# Reshaping a nanobody against 8-oxo-dGTP diphosphatase

The surface this nanobody covers is a loop and the strand that follows it, where aromatic side chains sit among charged ones. It belongs to a bacterial 8-oxo-dGTP diphosphatase.

Target: MIEVVGAVIEFDGKLLAFQRGAAKYDYIANKYEFPGGKVEEGEDHKFALARELKEELELEAEVNDYVTTLEHAYPDFSIKMHCFIVHLDQFDGKLKEHKRFAHVSLTDADRLDWIEADRPVLQILKKRFTHVFTG

Starting nanobody: QVQLVESGGGLVQPGGSLRLSCAASGIILSLASVGWYRQAPGKQRELVARSSRSGSTDYADSVKGRFTISRDNDKSTVYLQMNSLKPEDTAVYYCNILYLDTVTGIGFSSWGQGTQVTVSS

Modelled complex:
Amino acid sequence: MIEVVGAVIEFDGKLLAFQRGAAKYDYIANKYEFPGGKVEEGEDHKFALARELKEELELEAEVNDYVTTLEHAYPDFSIKMHCFIVHLDQFDGKLKEHKRFAHVSLTDADRLDWIEADRPVLQILKKRFTHVFTG
Amino acid sequence: QVQLVESGGGLVQPGGSLRLSCAASGIILSLASVGWYRQAPGKQRELVARSSRSGSTDYADSVKGRFTISRDNDKSTVYLQMNSLKPEDTAVYYCNILYLDTVTGIGFSSWGQGTQVTVSS
């Protein structure tokens, strides 16, 4: 089981979600996700998330509130994903790995082609974090 | 389709100047954040200069005071004026845009093919 972290990014009252590019597995390729990555051995979760956001998006971000932890089994591997809120005042970040991004309300986010593991996080946001996503 | 074409690179002596251009087609440039990046052999691509849609600029510490990013939205062109060039500035320079469609909420990034800048003693 692979331990990962994911960023629920708030910008201007809306969600930023990021579309992956080409990938080995069809269930990963071209899907929208909460950006993040693997937790390294002995690494704190918030530190890991800040590192991944800097590496993938060139963001200097402060990791805020915990959202949830979910487990998901894909055909070829399983993940345990820890999600945190990240607030941005500006978004001028570079898409180093991602093809596109979406800046959408939580309602409009339902229409994105989400990676399977990340979709349940959206439902949690709608129930418990509407005060964060006001747009 | 969005296309970015860089030009203006070449061979220059230390202390010299070059002006890079990036012709952007298929977008309304005033709605994009734009940037110049560079990649030296064996190194990762790094930010050189960035101009936000609002006109704010940001520069890498290594080029601050020597390089200036600008744009001409009517000509759909982004520029990088490079003064006081050093051998360390030798790299392929890439133009980049970050575009957000505020109606759809969908954004993207696009890259040019790059232009070689060589600063030799």

At the outset, the binder's CDR3 loop lies along the target's Arg100 to His103 and reaches Phe91, Asp92 and Leu95, while its framework meets the target's Lys94. Numbering is sequential along each chain, with no antibody scheme.

All structures and binding changes here are computed, not measured in the lab. Each round starts from the best design so far and is compared with it.

## Round 1: G105N and S109I

Problem: In CDR3, Gly105 forms a backbone hydrogen bond with the target's His103, and Ser109 touches its Leu95. Say we make G105N and S109I. Gain, loss or no real change in predicted binding?

Solution: A large gain, and both swaps stay. Asn105 keeps the bond and adds contact with the target's Val104, while Ile109 meets its Phe91. The pose shifts, and framework Arg45 forms a salt bridge with the target's Glu58. Larger side chains probably fill the interface better, though neither swap can be credited alone.

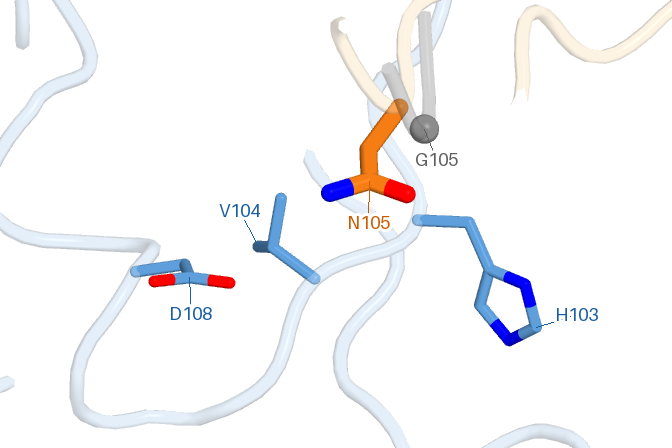
G105N beside the target's His103, Val104 and Asp108, with the old residue gray, the new one orange and target residues blue. The close-ups each come from a single predicted structure, whose polar contacts are dashed; only those that persist from model to model count as bonds in the text.

## Round 2: L100Y

Problem: CDR3's Leu100 rests on the target's Phe101 and His103. Is the L100Y variant expected to bind more or less tightly?

Solution: Much less tightly, so leucine stays. Tyr100 keeps the target's Phe101 but loses His103. A rigid ring may fit here less well than a branched aliphatic chain.

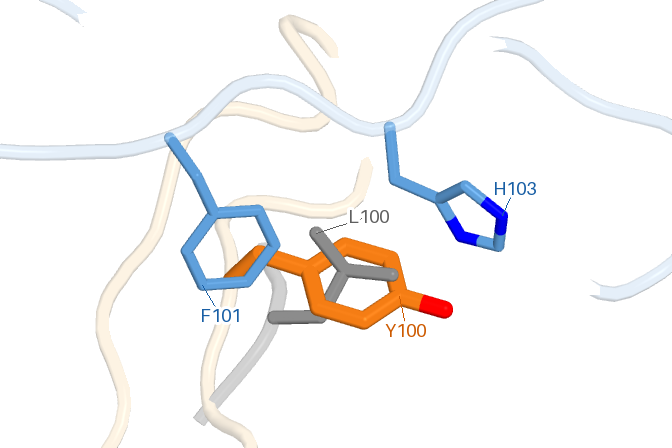
L100Y with the target's Phe101 and His103.

## Round 3: L98W and I106T

Problem: In CDR3, Leu98 touches the target's Phe101, and Ile106 its Arg100 and Ala102. Do L98W and I106T enhance predicted binding?

Solution: No, they reduce it, and both are dropped. Trp98 adds the target's Phe91, and Thr106 makes a hydrogen bond involving the backbone to its Arg100. Yet the binder's Arg50 loses a hydrogen bond to the target's Gln90. Tryptophan's bulk may disturb the fit, but either swap could be responsible.

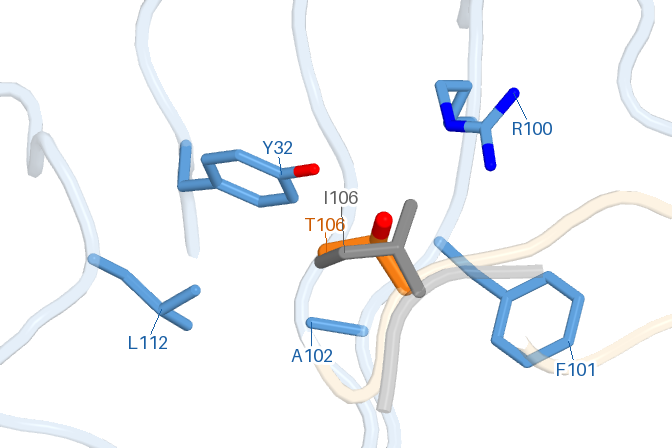
I106T among the target's Tyr32, Arg100, Phe101, Ala102 and Leu112.

## Round 4: I106M

Problem: The binder's Ile106 lies against the target's Arg100 and Ala102. With I106M, does the model give a gain, a loss or no real change?

Solution: No real change, so isoleucine stays. Met106 holds the target's Arg100 but leaves Ala102, and gains and losses elsewhere may cancel. The position seems to accept either hydrophobic shape.

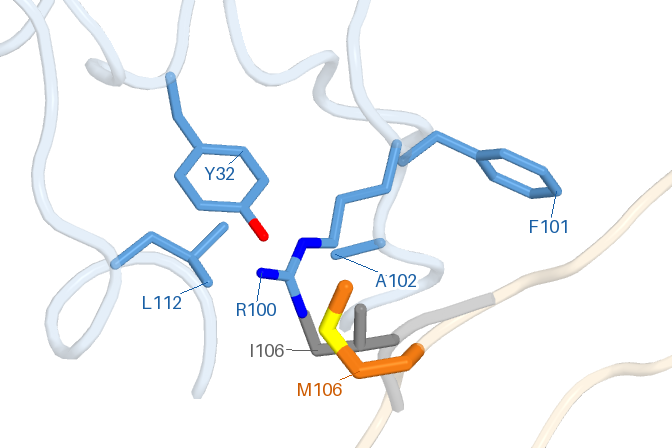
I106M among the target's Tyr32, Arg100, Phe101, Ala102 and Leu112.

## Round 5: D58E and F108I

Problem: CDR2's Asp58 has no lasting contact with the target, while CDR3's Phe108 leans on the target's Arg100. Do D58E and F108I make modelled binding tighter or weaker?

Solution: Tighter, and both are carried forward. The binder's Glu58 still finds no steady partner, and Ile108 only grazes the target's Phe101. Framework Tyr37, however, gains a hydrogen bond to the target's Asp92. The benefit may be indirect, and we cannot say which swap supplies it.

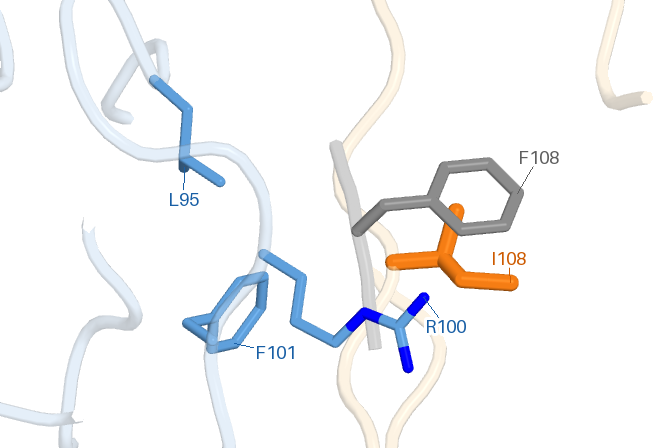
F108I near the target's Leu95, Arg100 and Phe101.

## Round 6: L100R and I108V

Problem: The binder's Leu100 now nestles against the target's Phe11, Phe101 and His103, while Ile108 brushes Phe101. Do L100R and I108V strengthen computed binding?

Solution: No, they weaken it sharply and are discarded. The model cannot place the binder reliably, leaving no contacts to read. A charge among aromatic rings is a plausible cause, though this round cannot separate the swaps.

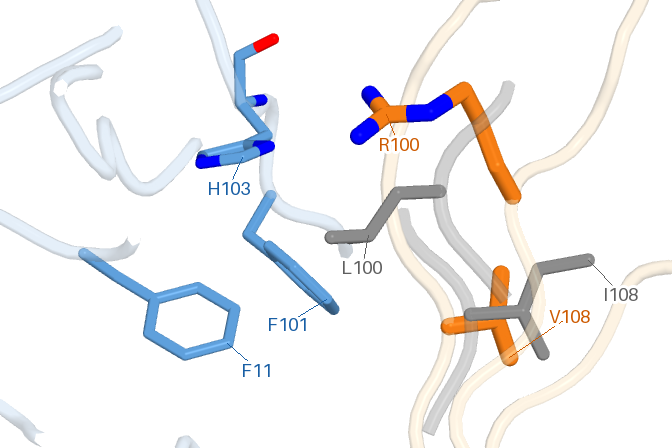
L100R and I108V laid onto the earlier design's pose, with the target's Phe11, Phe101 and His103.

## Round 7: N96D

Problem: Asn96, at the base of CDR3, lightly touches the target's Asp92. Suppose we introduce N96D. Is the prediction a gain, a loss or little change?

Solution: A large loss, so asparagine stays. No trustworthy pose emerges. Aspartate has nearly the same shape as asparagine, which points to its negative charge, probably repelled by the target's Asp92.

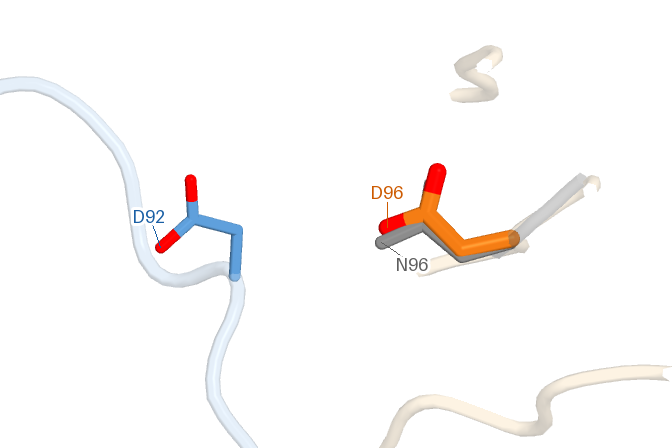
N96D laid onto the earlier design's pose, beside the target's Asp92.

## Round 8: I109M

Problem: CDR3's Ile109 sits against the target's Phe91, Asp92, Gly93 and Phe101. Should we expect I109M to bind more or less tightly?

Solution: Far less tightly, and isoleucine is retained. Met109 reaches the target's Leu95 but leaves Asp92 and Phe101. The binder's Tyr37 and Arg45 lose their hydrogen bonds to that aspartate, although Arg50 gains a salt bridge with it. Compact, branched isoleucine may seat the target's loop better.

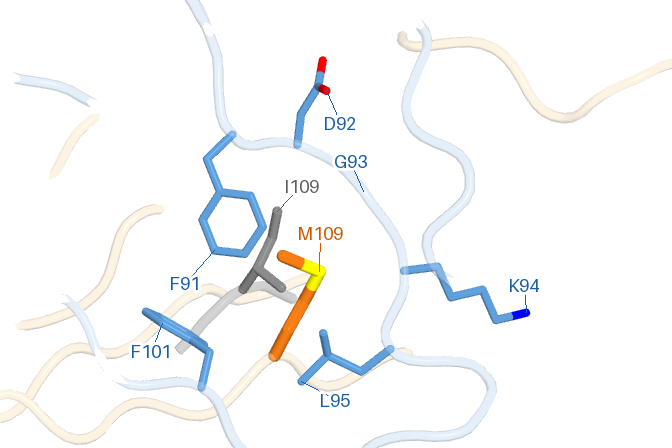
I109M among the target's Phe91, Asp92, Gly93, Lys94, Leu95 and Phe101.

## Round 9: S33Q

Problem: Ser33 in CDR1 makes no steady contact with the target. Does S33Q enhance modelled binding?

Solution: Yes, and it joins the best design so far. Gln33 forms a hydrogen bond with the target's Gln90, its longer side chain apparently spanning a gap that serine cannot. The binder's Arg45 also loses a close approach to the target's like-charged Lys94.

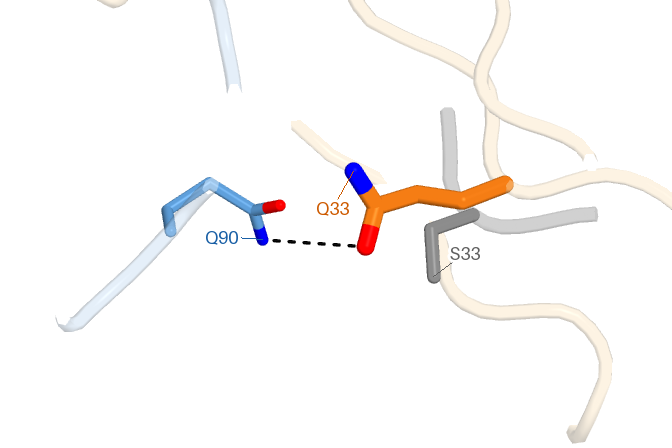
S33Q with the target's Gln90.

## Round 10: I108R

Problem: The binder's Ile108 only skims the target's Phe101. Say we make I108R. Gain, loss or no real change in computed binding?

Solution: A large loss, so the swap is dropped. Arg108 makes light contact with the target's Arg100 and Phe101, the pose shifts, and the hydrogen bonds from the binder's Gln33 and Tyr37 disappear. Repulsion between the arginines is a likely reason.

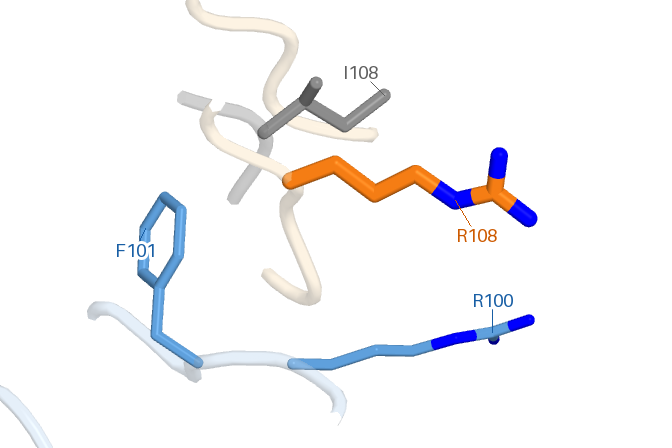
I108R near the target's Arg100 and Phe101.

## Round 11: I106V and G107V

Problem: In CDR3, Ile106 now grazes the target's Tyr32, Arg100 and Phe101, while Gly107 pairs with Phe101 backbone to backbone. With I106V and G107V, is predicted binding tighter or weaker?

Solution: Much weaker, and neither is kept. The binder has no dependable placement. A side chain at 107 might obstruct the backbone pairing, but that swap is not tested alone.

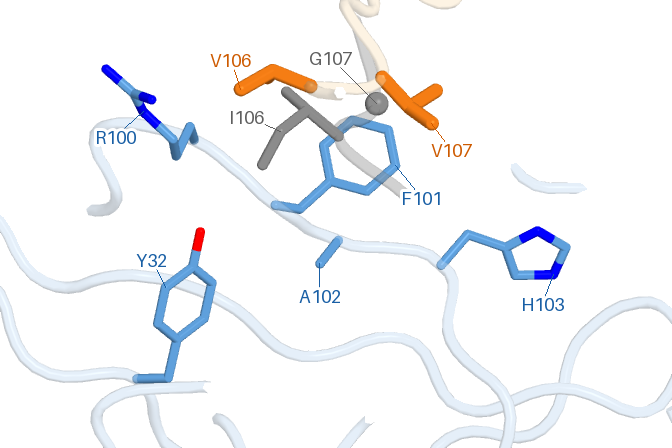
I106V and G107V laid onto the earlier design's pose, with the target's Tyr32 and Arg100 to His103.

## Round 12: Q33S and L98S

Problem: The binder's Gln33 bonds to the target's Gln90, and Leu98 presses on its Phe11 and Phe91. Do Q33S and L98S improve expected binding?

Solution: No, they reduce it greatly and are set aside. Neither serine holds a steady contact. Q33S undoes the swap that helped in round 9, and L98S probably adds to the cost by leaving the target's rings without a hydrophobic partner.

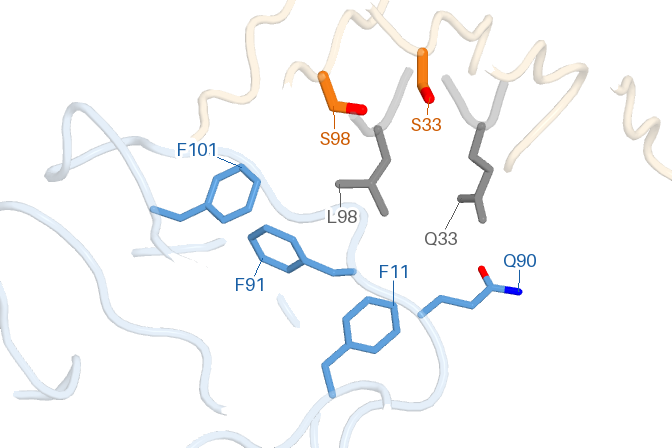
Q33S and L98S with the target's Phe11, Gln90, Phe91 and Phe101.

## Round 13: L98W

Problem: The binder's Leu98 contacts the target's Phe11 and Phe91. If we make L98W alone, does predicted binding rise, fall or hold?

Solution: It falls steeply, so leucine stays. Trp98 trades the target's Phe11 for Phe101. The binder's Gln33 and Tyr37 lose their hydrogen bonds, though Arg50 gains one to the target's Gln90. Tryptophan seems too bulky, which would also fit round 3.

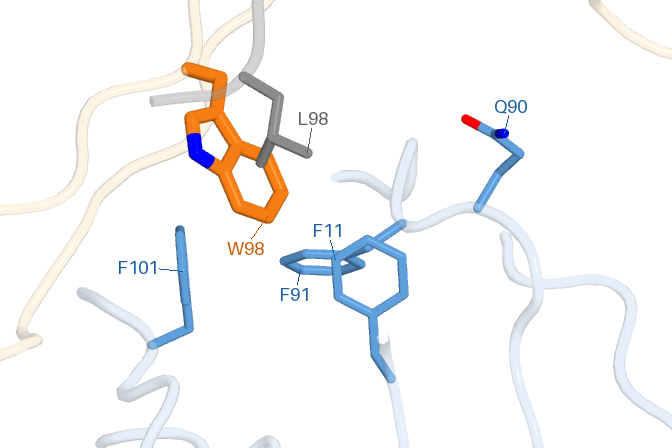
L98W with the target's Phe11, Gln90, Phe91 and Phe101.

## Round 14: L98A and L100F

Problem: Together, the binder's Leu98 and Leu100 cover the target's Phe11, Phe91, Phe101 and His103. Do L98A and L100F give a tighter or weaker modelled complex?

Solution: Far weaker, and both are dropped. Alanine may leave a hollow, while phenylalanine may fit poorly, as tyrosine seemed to. Their separate effects are unknown.

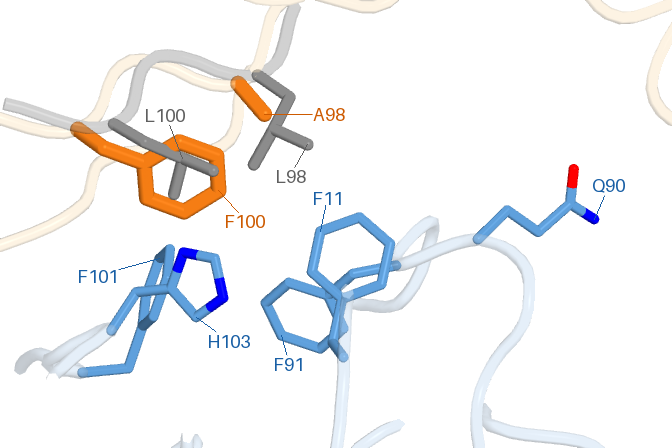
L98A and L100F with the target's Phe11, Gln90, Phe91, Phe101 and His103.

## Round 15: L100R

Problem: The binder's Leu100 lies against the target's Phe11, Phe101 and His103. Does L100R by itself enhance predicted binding?

Solution: No, it reduces it sharply, and leucine remains. The model settles on no credible pose, probably because burying a charge here is costly. This swap could by itself account for round 6.

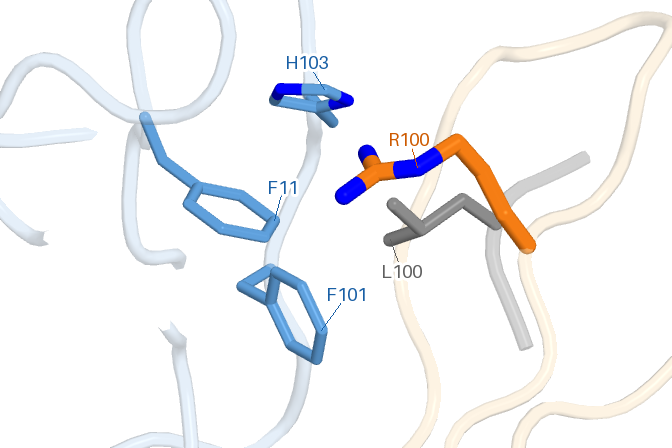
L100R laid onto the earlier design's pose, with the target's Phe11, Phe101 and His103.

## What this target wants

The best design overall comes from round 9 and carries S33Q, D58E, G105N, F108I and S109I. It is predicted to bind far better than the start, with a confidently modelled interface.

Final nanobody: QVQLVESGGGLVQPGGSLRLSCAASGIILSLAQVGWYRQAPGKQRELVARSSRSGSTEYADSVKGRFTISRDNDKSTVYLQMNSLKPEDTAVYYCNILYLDTVTNIGIISWGQGTQVTVSS

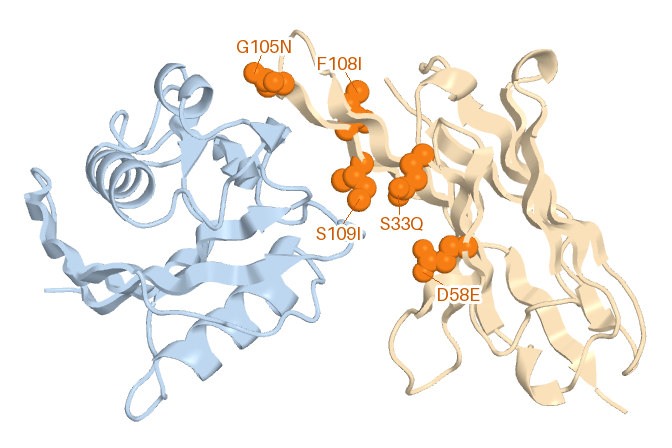
The final complex, with the target pale blue, the binder pale orange and side chains that differ from the start as orange spheres.

The predictions favor branched aliphatic side chains against the target's aromatic patch of Phe11, Phe91, Phe101 and His103: leucine at binder positions 98 and 100, and isoleucine at 109. Beside them, the binder's Asn105 and Gly107 pair with the backbone of the target's strand, while position 106 tolerates isoleucine or methionine.

Around that core, the models favor polar partners: the binder's Gln33 for the target's Gln90, Tyr37 for Asp92, Gln44 for Glu60 and Arg45 for Glu58. Framework Trp111 covers the target's Asp92 to Lys94.

The predictions argue against tryptophan at binder position 98, tyrosine or arginine at 100 and methionine at 109. Shrinking 98 or adding a side chain at 107 also looks risky, though both are seen only in paired swaps. Finally, they favor keeping like charges apart, with no aspartate at binder position 96 near the target's Asp92 and no arginine at 108 near its Arg100.